The target is a RepL domain-containing plasmid replication protein from Pasteurellaceae, and our sequence may be just one domain of it. The site lies mostly near its C-terminal end, where a loop runs into a helix, with a nearby strand contributing too. Our binder is a nanobody of 114 residues.

Here is the target: MKQVHYMAKRAKQKGRKEKGSFVGIPKTIVRSPQFRNLNGNETKVFLHLYSNYTGSNNGYLAISYNKAKDYGLSRQTLSSTLKSLEEKGWIEKSRQGGKGVLSLYAVTIEPINEVLKDGLPVHDLKPTATASHKWKFFQPQK

And here is the starting design: QVQLQESGGGLVQAGGSLRLSCAASGSSISSQYVGWYRQAPGKQREFVAISWSGGTSYAGSVKGRFTISRDNAKNTVYLQMNSLEPEDTAVYYCNVLINDVNYWGQGTQVTVSA

In silico complex, binder last:
């Protein structure tokens, strides 16, 4: 008898939101002037996006308005916060969203992954071997 | 002391191509993060492209049209710009990140006419 392990394999490849799961941010990044320059909304949105990172899905990260509302962000504030995070070099838009479709992002503190659904790429960024660390190019004002 | 000098800018018609160069002196760029940024009049400086040992990254507005490269023997960074549009008109700056310090050139003007 053959058995197909379809469900187990897919469960392991999906982003995990288990209690006790974590993502690690190096202390040097958290202590940087660039990170300290983030405001509260920027920090919440960045951490939400990064909390969905699995080690293999960078480029497939998103935050819906419904989730942002739980953090107290309006739709307009969420949009401006995401734009600011891009300008400060913390995230990259990996797929432009539209009506009924979320925009996707990569964090710049991890490598960009190739992410496939049904054998097709889900985002538009080229995979990278290491993190770009674009946030280092931003110089906070006094 | 690190110095960067951009060249290769100029006036070009829409659809045309230019290749920008950035010659570095005072330090090797072979293992460094290098990049290109641009600034149009009245706008903030915006990201165009970066290159590092682990990959490259491009602004969405230039992806597929611009290519960053480098020649380590000449200590020089390049930006090949194809299918230029009037919206690409700006001063283009190269930069290098060395020991967490950003170094910038003085810029080269690119003007794309309709």
């Amino acid at each position: 008898m053959k058995q197909v392990h379809y469900m187990a394999k897919r469960a392991k490849q999906k982003g995990r939101k288990e209690k006790g799961s974590f993502v690690g941010i190096p202390k040097t990044i958290v202590r940087s002037p660039q990170f300290r320059n983030l405001n509260g909304n920027e920090t919440k949105v960045f951490l939400h996006l990064y909390s969905n990172y699995t080690g293999s899905n960078n480029g497939y990260l998103a935050i819906s308005y419904n989730k942002a509302k739980d953090y107290g962000l309006s739709r307009q504030t969420l949009s401006s916060t995401l734009k600011s995070l891009e300008e400060k070099g913390w995230i990259e838009k990996s797929r432009q969203g539209g009506k009924g479709v979320l925009s996707l992002y990569a964090v710049t503190i991890e490598p960009i992954n190739e992410v496939l659904k049904d054998g097709l790429p889900v985002h538009d960024l080229k995979p990278t071997a290491t993190a770009s660390h674009k946030w280092k190019f931003f110089q906070p004002q006094k | 002391q690190v110095q960067l000098q951009e060249s290769g800018g100029g006036l070009v018609q829409a659809g045309g191509s230019l290749r920008l160069s950035c010659a570095a002196s005072g330090s090797s760029i072979s293992s460094q993060y290098v990049g290109w940024y641009r600034q149009a009049p009245g706008k903030q400086r915006e990201f165009v492209a970066i290159s590092w040992s682990g990959g490259t990254s491009y602004a969405g507005s230039v992806k597929g049209r611009f290519t960053i490269s480098r020649d380590n023997a000449k200590n020089t960074v390049y930006l090949q710009m194809n299918s230029l549009e009037p919206e690409d008109t700006a001063v283009y700056y190269c930069n290098v990140l060395i020991n967490d310090v950003n170094y910038w050139g003085q810029g080269t003007q690119v003007t794309v006419s309709a």

Every structure and outcome here is a computed prediction, with no assay behind it. Numbering runs sequentially along each chain and follows no antibody scheme.

Let's get our bearings. On the target's helix, F137 is surrounded by binder residues Y33, Y37, I50, N95, L97 and N102. Next door, target K136 forms a salt bridge with binder D100, while target K134 rests against binder F47 and I50. Along the target's loop, binder W52 spans T128, T130, A131 and S132, and binder G54 hydrogen-bonds to A129. Binder S57 reaches the strand at target E92.

## Variant 1: G54T + D100G

We begin with G54T + D100G, in CDR2 and CDR3, and predicted affinity falls sharply. Binder G54 had a backbone-to-backbone hydrogen bond with target A129, and D100 paired with target K136. The variant has no reliable pose. Threonine may strain a backbone shape that suits glycine, and G100 cannot form a salt bridge, but we can't separate the two effects.

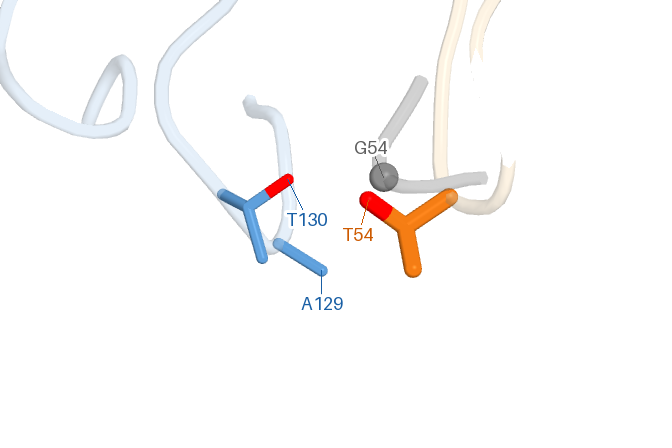
G54T is overlaid on the earlier design's pose near target A129 and T130, with the old side chain gray, the new one orange and target residues blue. Each close-up shows one of several predicted models, with close polar atoms joined by dashes; the description keeps to bonds found in a majority of the models.

## Variant 2: G54A + S57N

G54A + S57N, both in CDR2, scores far below the starting design. The original residues hydrogen-bonded to target A129 and E92, but this variant cannot be placed with confidence, so its contacts are unknown. Either substitution could be responsible, and we keep neither.

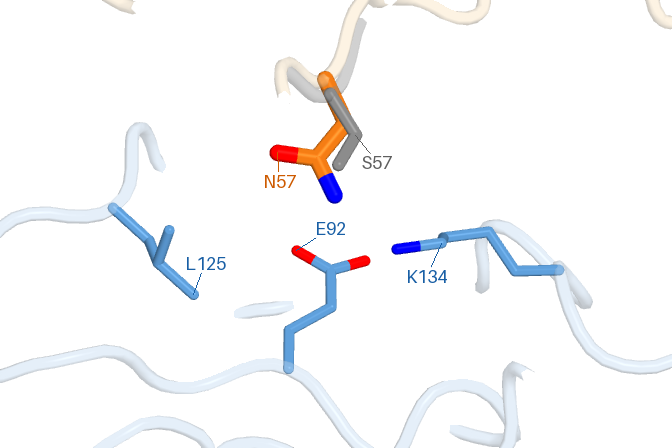
S57N is overlaid on the earlier design's pose, beside target E92, L125 and K134.

## Variant 3: I50L

With I50L, in CDR2, computed binding goes up. Isoleucine lay against target K134 and F137, whereas leucine meets S132 and F137. These hydrophobic side chains are the same size and differ in where they branch, so the gain is probably a matter of shape. We carry L50 forward.

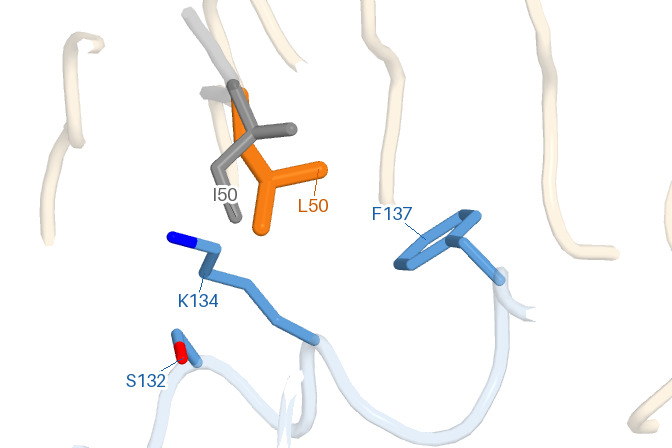
I50L is shown with target S132, K134 and F137.

## Variant 4: Y33K

Next, Y33K in CDR1 is predicted to diminish binding greatly. The tyrosine hydrogen-bonded to the backbone of target A131 and leaned on S132 and F137. No trustworthy pose emerges with lysine. Plausibly, a flexible, charged chain is a poor substitute for a ring beside that phenylalanine.

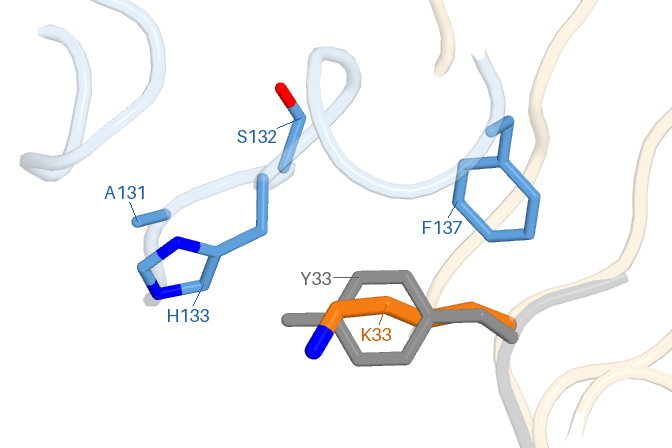
Y33K appears beside target A131, S132, H133 and F137.

## Variant 5: N102P

Now we make N102P, in CDR3, and predicted affinity rises. Asparagine hydrogen-bonded to the backbone of target K136 and touched F137, while proline rests against Q139. That exchange alone doesn't explain the gain, though proline restricts the backbone and may steady CDR3. The best design so far now carries I50L + N102P.

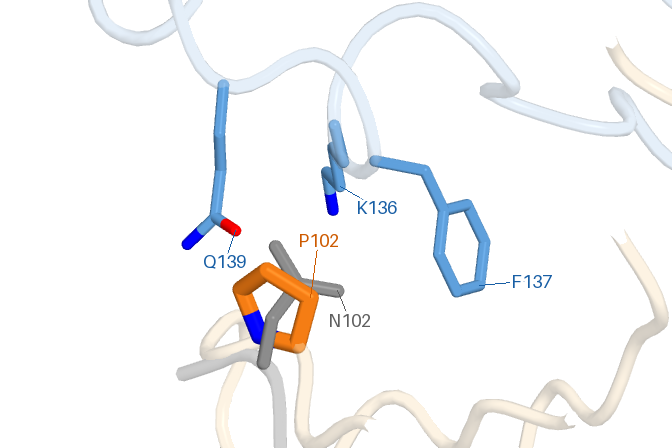
N102P is shown with target K136, F137 and Q139.

## Variant 6: W52Y

W52Y swaps one aromatic for another in CDR2, and computed binding goes down steeply. Tryptophan covered target T128, A131 and S132, with hydrogen bonds to T130 and the A131 backbone. Tyrosine still touches A131 and S132 and bonds to the T130 backbone, but loses T128 and the A131 bond. A hydrogen bond from binder K63 to the backbone of target D124 also disappears. The smaller ring seems unable to span this loop.

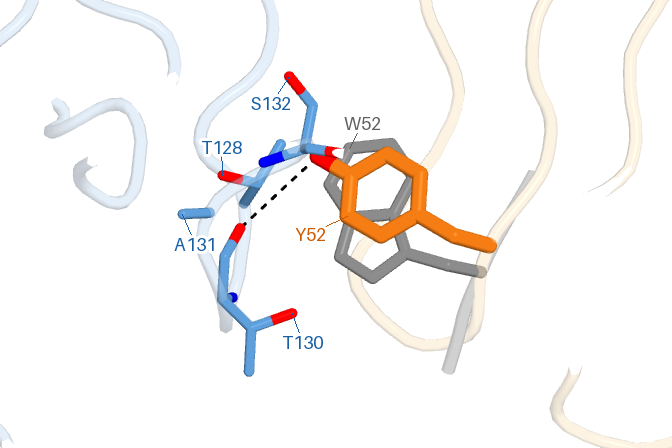
W52Y is drawn against target T128, T130, A131 and S132.

## Variant 7: L50M

L50M scores below the best design so far. In that design, leucine touches target S132, K134 and F137, and methionine retains only the last two. Hydrophobicity alone apparently isn't enough, and the longer, more flexible chain may fit less snugly.

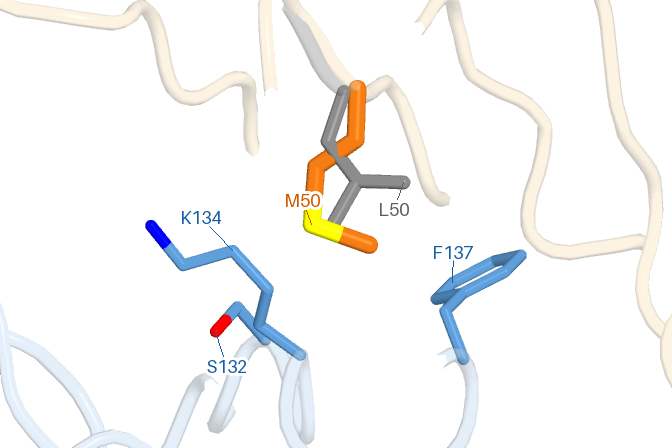
L50M appears with target S132, K134 and F137.

## Variant 8: Y33K

Y33K returns, this time with binder P102 in place, and predicted affinity decreases. Now we have a pose to inspect. Lysine keeps contact with target F137 and hydrogen-bonds to the backbone of S132 instead of A131. However, neither it nor binder L50 packs against S132 any longer. The new bond presumably doesn't make up for the flexibility and charge that come with it.

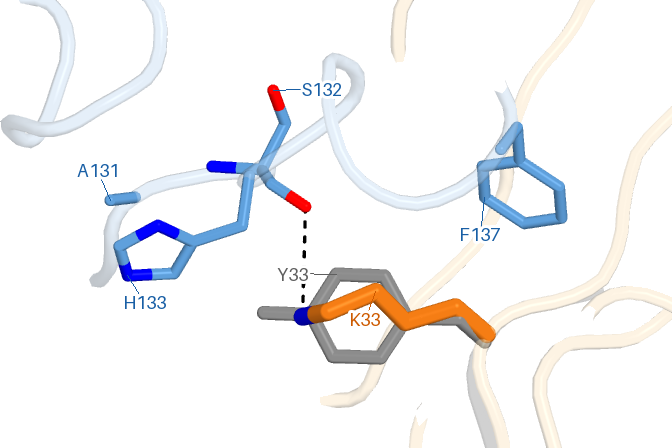
Y33K is shown among target A131, S132, H133 and F137.

## Variant 9: Y33G + G54S

With Y33G + G54S, predicted affinity falls a long way. Glycine gives up the tyrosine's contacts with target A131 and S132 and only grazes F137. Serine trades the backbone bond to target A129 for packing there and hydrogen bonds to T130. Elsewhere, binder L50 loses target S132, and binder K63 loses target D124. The missing packing may outweigh the new bonds, although serine could carry its own cost.

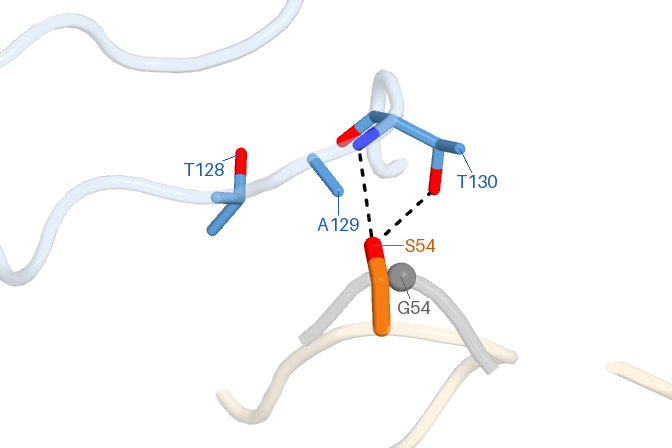
G54S is drawn beside target T128, A129 and T130.

## Variant 10: W52N

W52N is predicted to diminish binding severely. Tryptophan offered the target's loop both a broad surface and hydrogen bonds, and with asparagine we get no dependable pose. Taken with W52Y, this suggests that the large indole ring matters, since both smaller replacements can still hydrogen-bond.

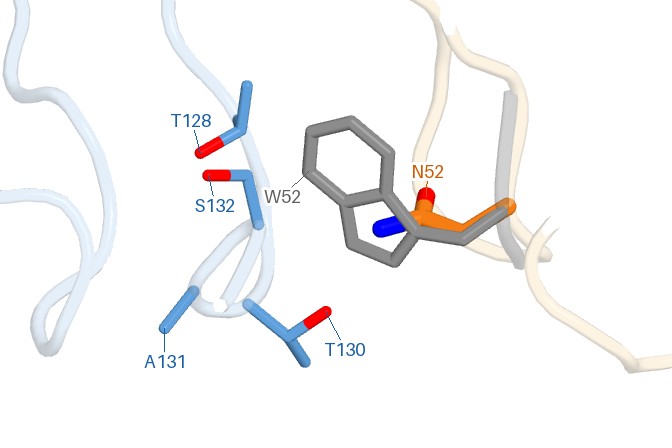
W52N is superimposed on the earlier design's pose, with target T128, T130, A131 and S132.

## Variant 11: S57R

When we make S57R, computed binding goes down sharply. Serine hydrogen-bonded to target E92, so you might expect arginine to pair well with that glutamate. But the variant's placement is too uncertain to read. One possibility is that arginine is too bulky for the space.

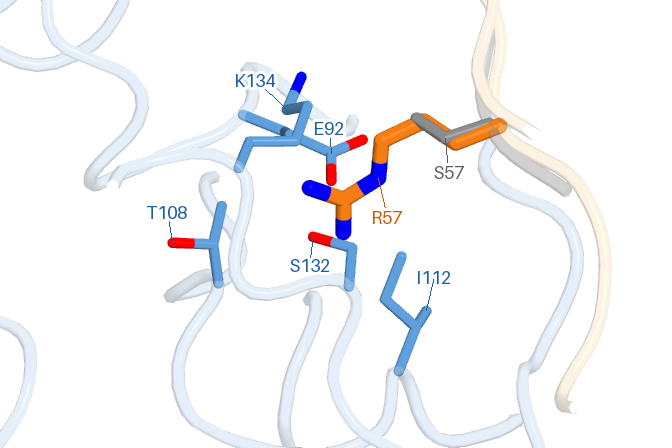
S57R is overlaid on the earlier design's pose, near target E92, T108, I112, S132 and K134.

## Variant 12: T56D

T56D, in CDR2, leaves predicted affinity about where it was. Threonine only brushed target K126 and T128, while aspartate forms a salt bridge with K126. At the edge of an interface, water competes for both charges, which may be why the new pair brings no clear gain. We stay with T56.

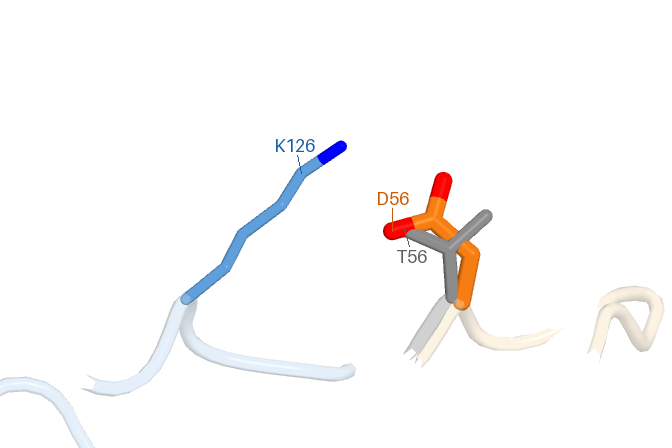
T56D is shown with target K126.

## Variant 13: S57N

S57N on its own scores about level with the best design so far. Asparagine preserves serine's hydrogen bond to target E92 and adds one to K134 without evident benefit, so S57 stays. This points toward G54A as the trouble in variant 2, though the surrounding design has changed since then.

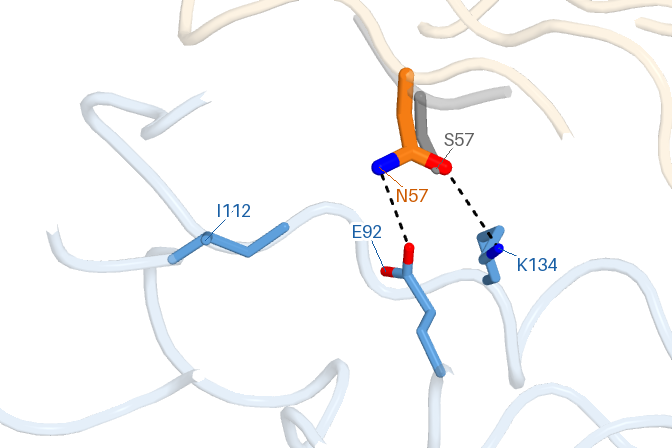
S57N appears beside target E92, I112 and K134.

## Variant 14: L50I

L50I restores the starting residue, and predicted affinity decreases greatly. Isoleucine touches target K134 and F137 but lacks leucine's contact with S132. Leucine has now come out ahead in two backgrounds, perhaps because isoleucine's branch next to the backbone fits awkwardly here.

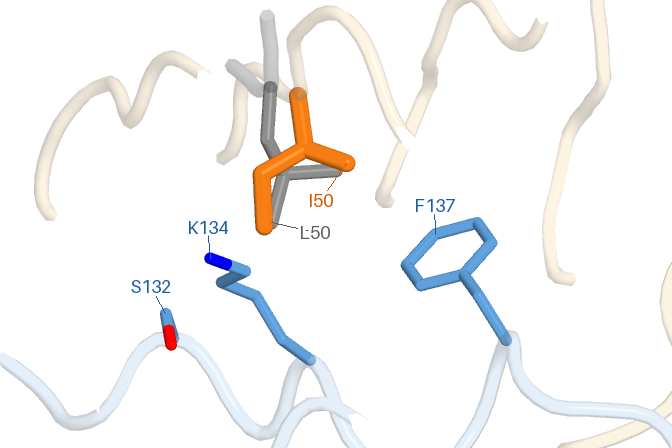
L50I is drawn with target S132, K134 and F137.

## Variant 15: Y33P + N95P

Y33P + N95P puts prolines into CDR1 and CDR3, and is predicted to boost binding. Both lie against target F137, as their predecessors did. Position 33 loses its contacts with target A131 and S132, and binder L50 loses S132 too, so those contacts are dispensable in this setting. The contacts don't account for the gain. Compact, rigid rings may form a better seat for F137, but we can't credit either substitution alone. Both go forward.

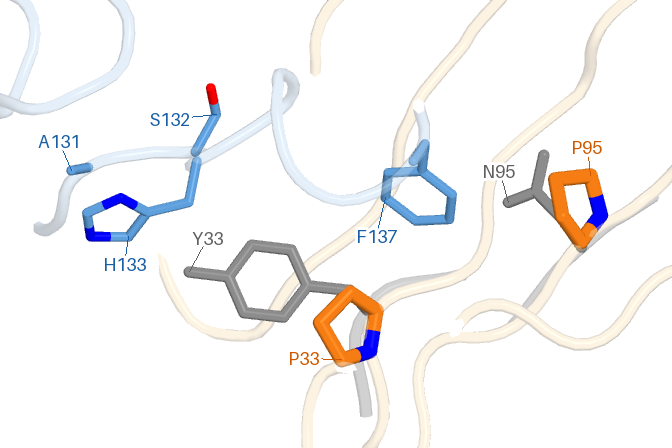
Y33P + N95P is shown with target A131, S132, H133 and F137.

## Variant 16: S57R + P102N

S57R + P102N scores far below the best design so far. Arginine turns serine's hydrogen bond with target E92 into a salt bridge and touches L125. Asparagine replaces proline's packing against target F137 and Q139 with hydrogen bonds to Q139 and the K136 backbone. Those contacts look attractive, yet earlier single substitutions favored both serine and proline. Added bulk and lost rigidity may each contribute.

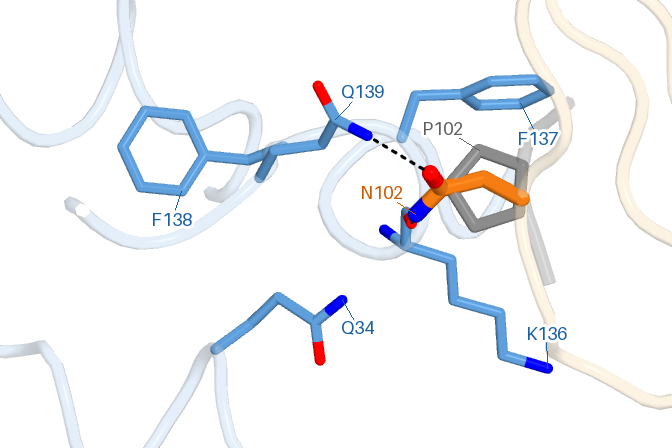
P102N appears among target Q34, K136, F137, F138 and Q139.

## Variant 17: L50S

With L50S, computed binding goes down. Leucine pressed against target K134 and F137, whereas serine scarcely reaches K134, and binder P33 loses F137 as well. Binder Y37 and R45 pick up target F138, and binder S57 gains a hydrogen bond to K134. These additions apparently can't replace the hydrophobic packing around F137, so we keep leucine.

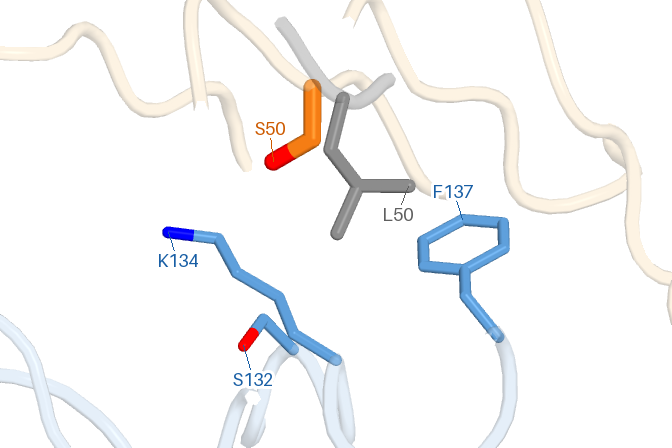
L50S is shown beside target S132, K134 and F137.

## What this target wants

The best design overall carries Y33P + I50L + N95P + N102P. Its predicted binding is far above that of the starting design, and its interface is modelled with confidence.

Here is its sequence: QVQLQESGGGLVQAGGSLRLSCAASGSSISSQPVGWYRQAPGKQREFVALSWSGGTSYAGSVKGRFTISRDNAKNTVYLQMNSLEPEDTAVYYCPVLINDVPYWGQGTQVTVSA

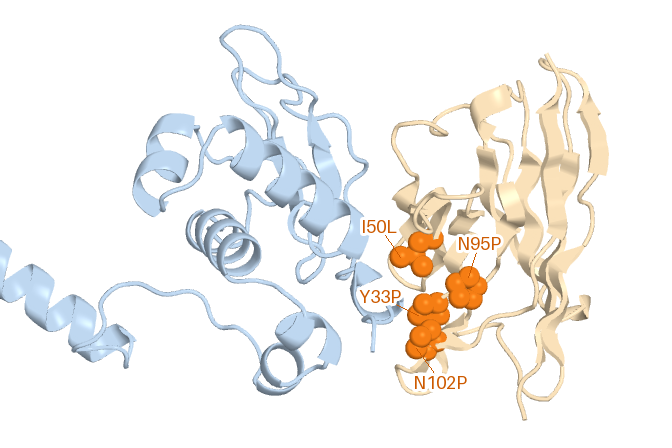
The whole final complex shows the target in pale blue and the binder in pale orange, with side chains that differ from the start as orange spheres.

First, the predictions favor a snug, largely nonpolar surround for target F137, built from binder P33, Y37, L50, P95, L97 and P102. At position 50, leucine scores above isoleucine, methionine and serine. Proline is favored at 102 in its own right, and at 33 and 95 as a pair.

Second, they favor tryptophan at binder position 52, spread across the target's loop. Glycine is the safest choice at 54, although it was only ever replaced alongside another residue. At 57, a modest polar side chain, serine or asparagine, suits target E92. Binder F47, K63, D100 and W104 complete the interface at target K134, D124, K136 and Q139 respectively, but none was tested alone.

Finally, the predictions argue against shrinking binder W52, putting lysine at 33 or putting arginine at 57. Extra hydrogen bonds and salt bridges bring no dependable gain here, and what the predictions seem to favor most is a close fit and a firm backbone around the target's phenylalanine.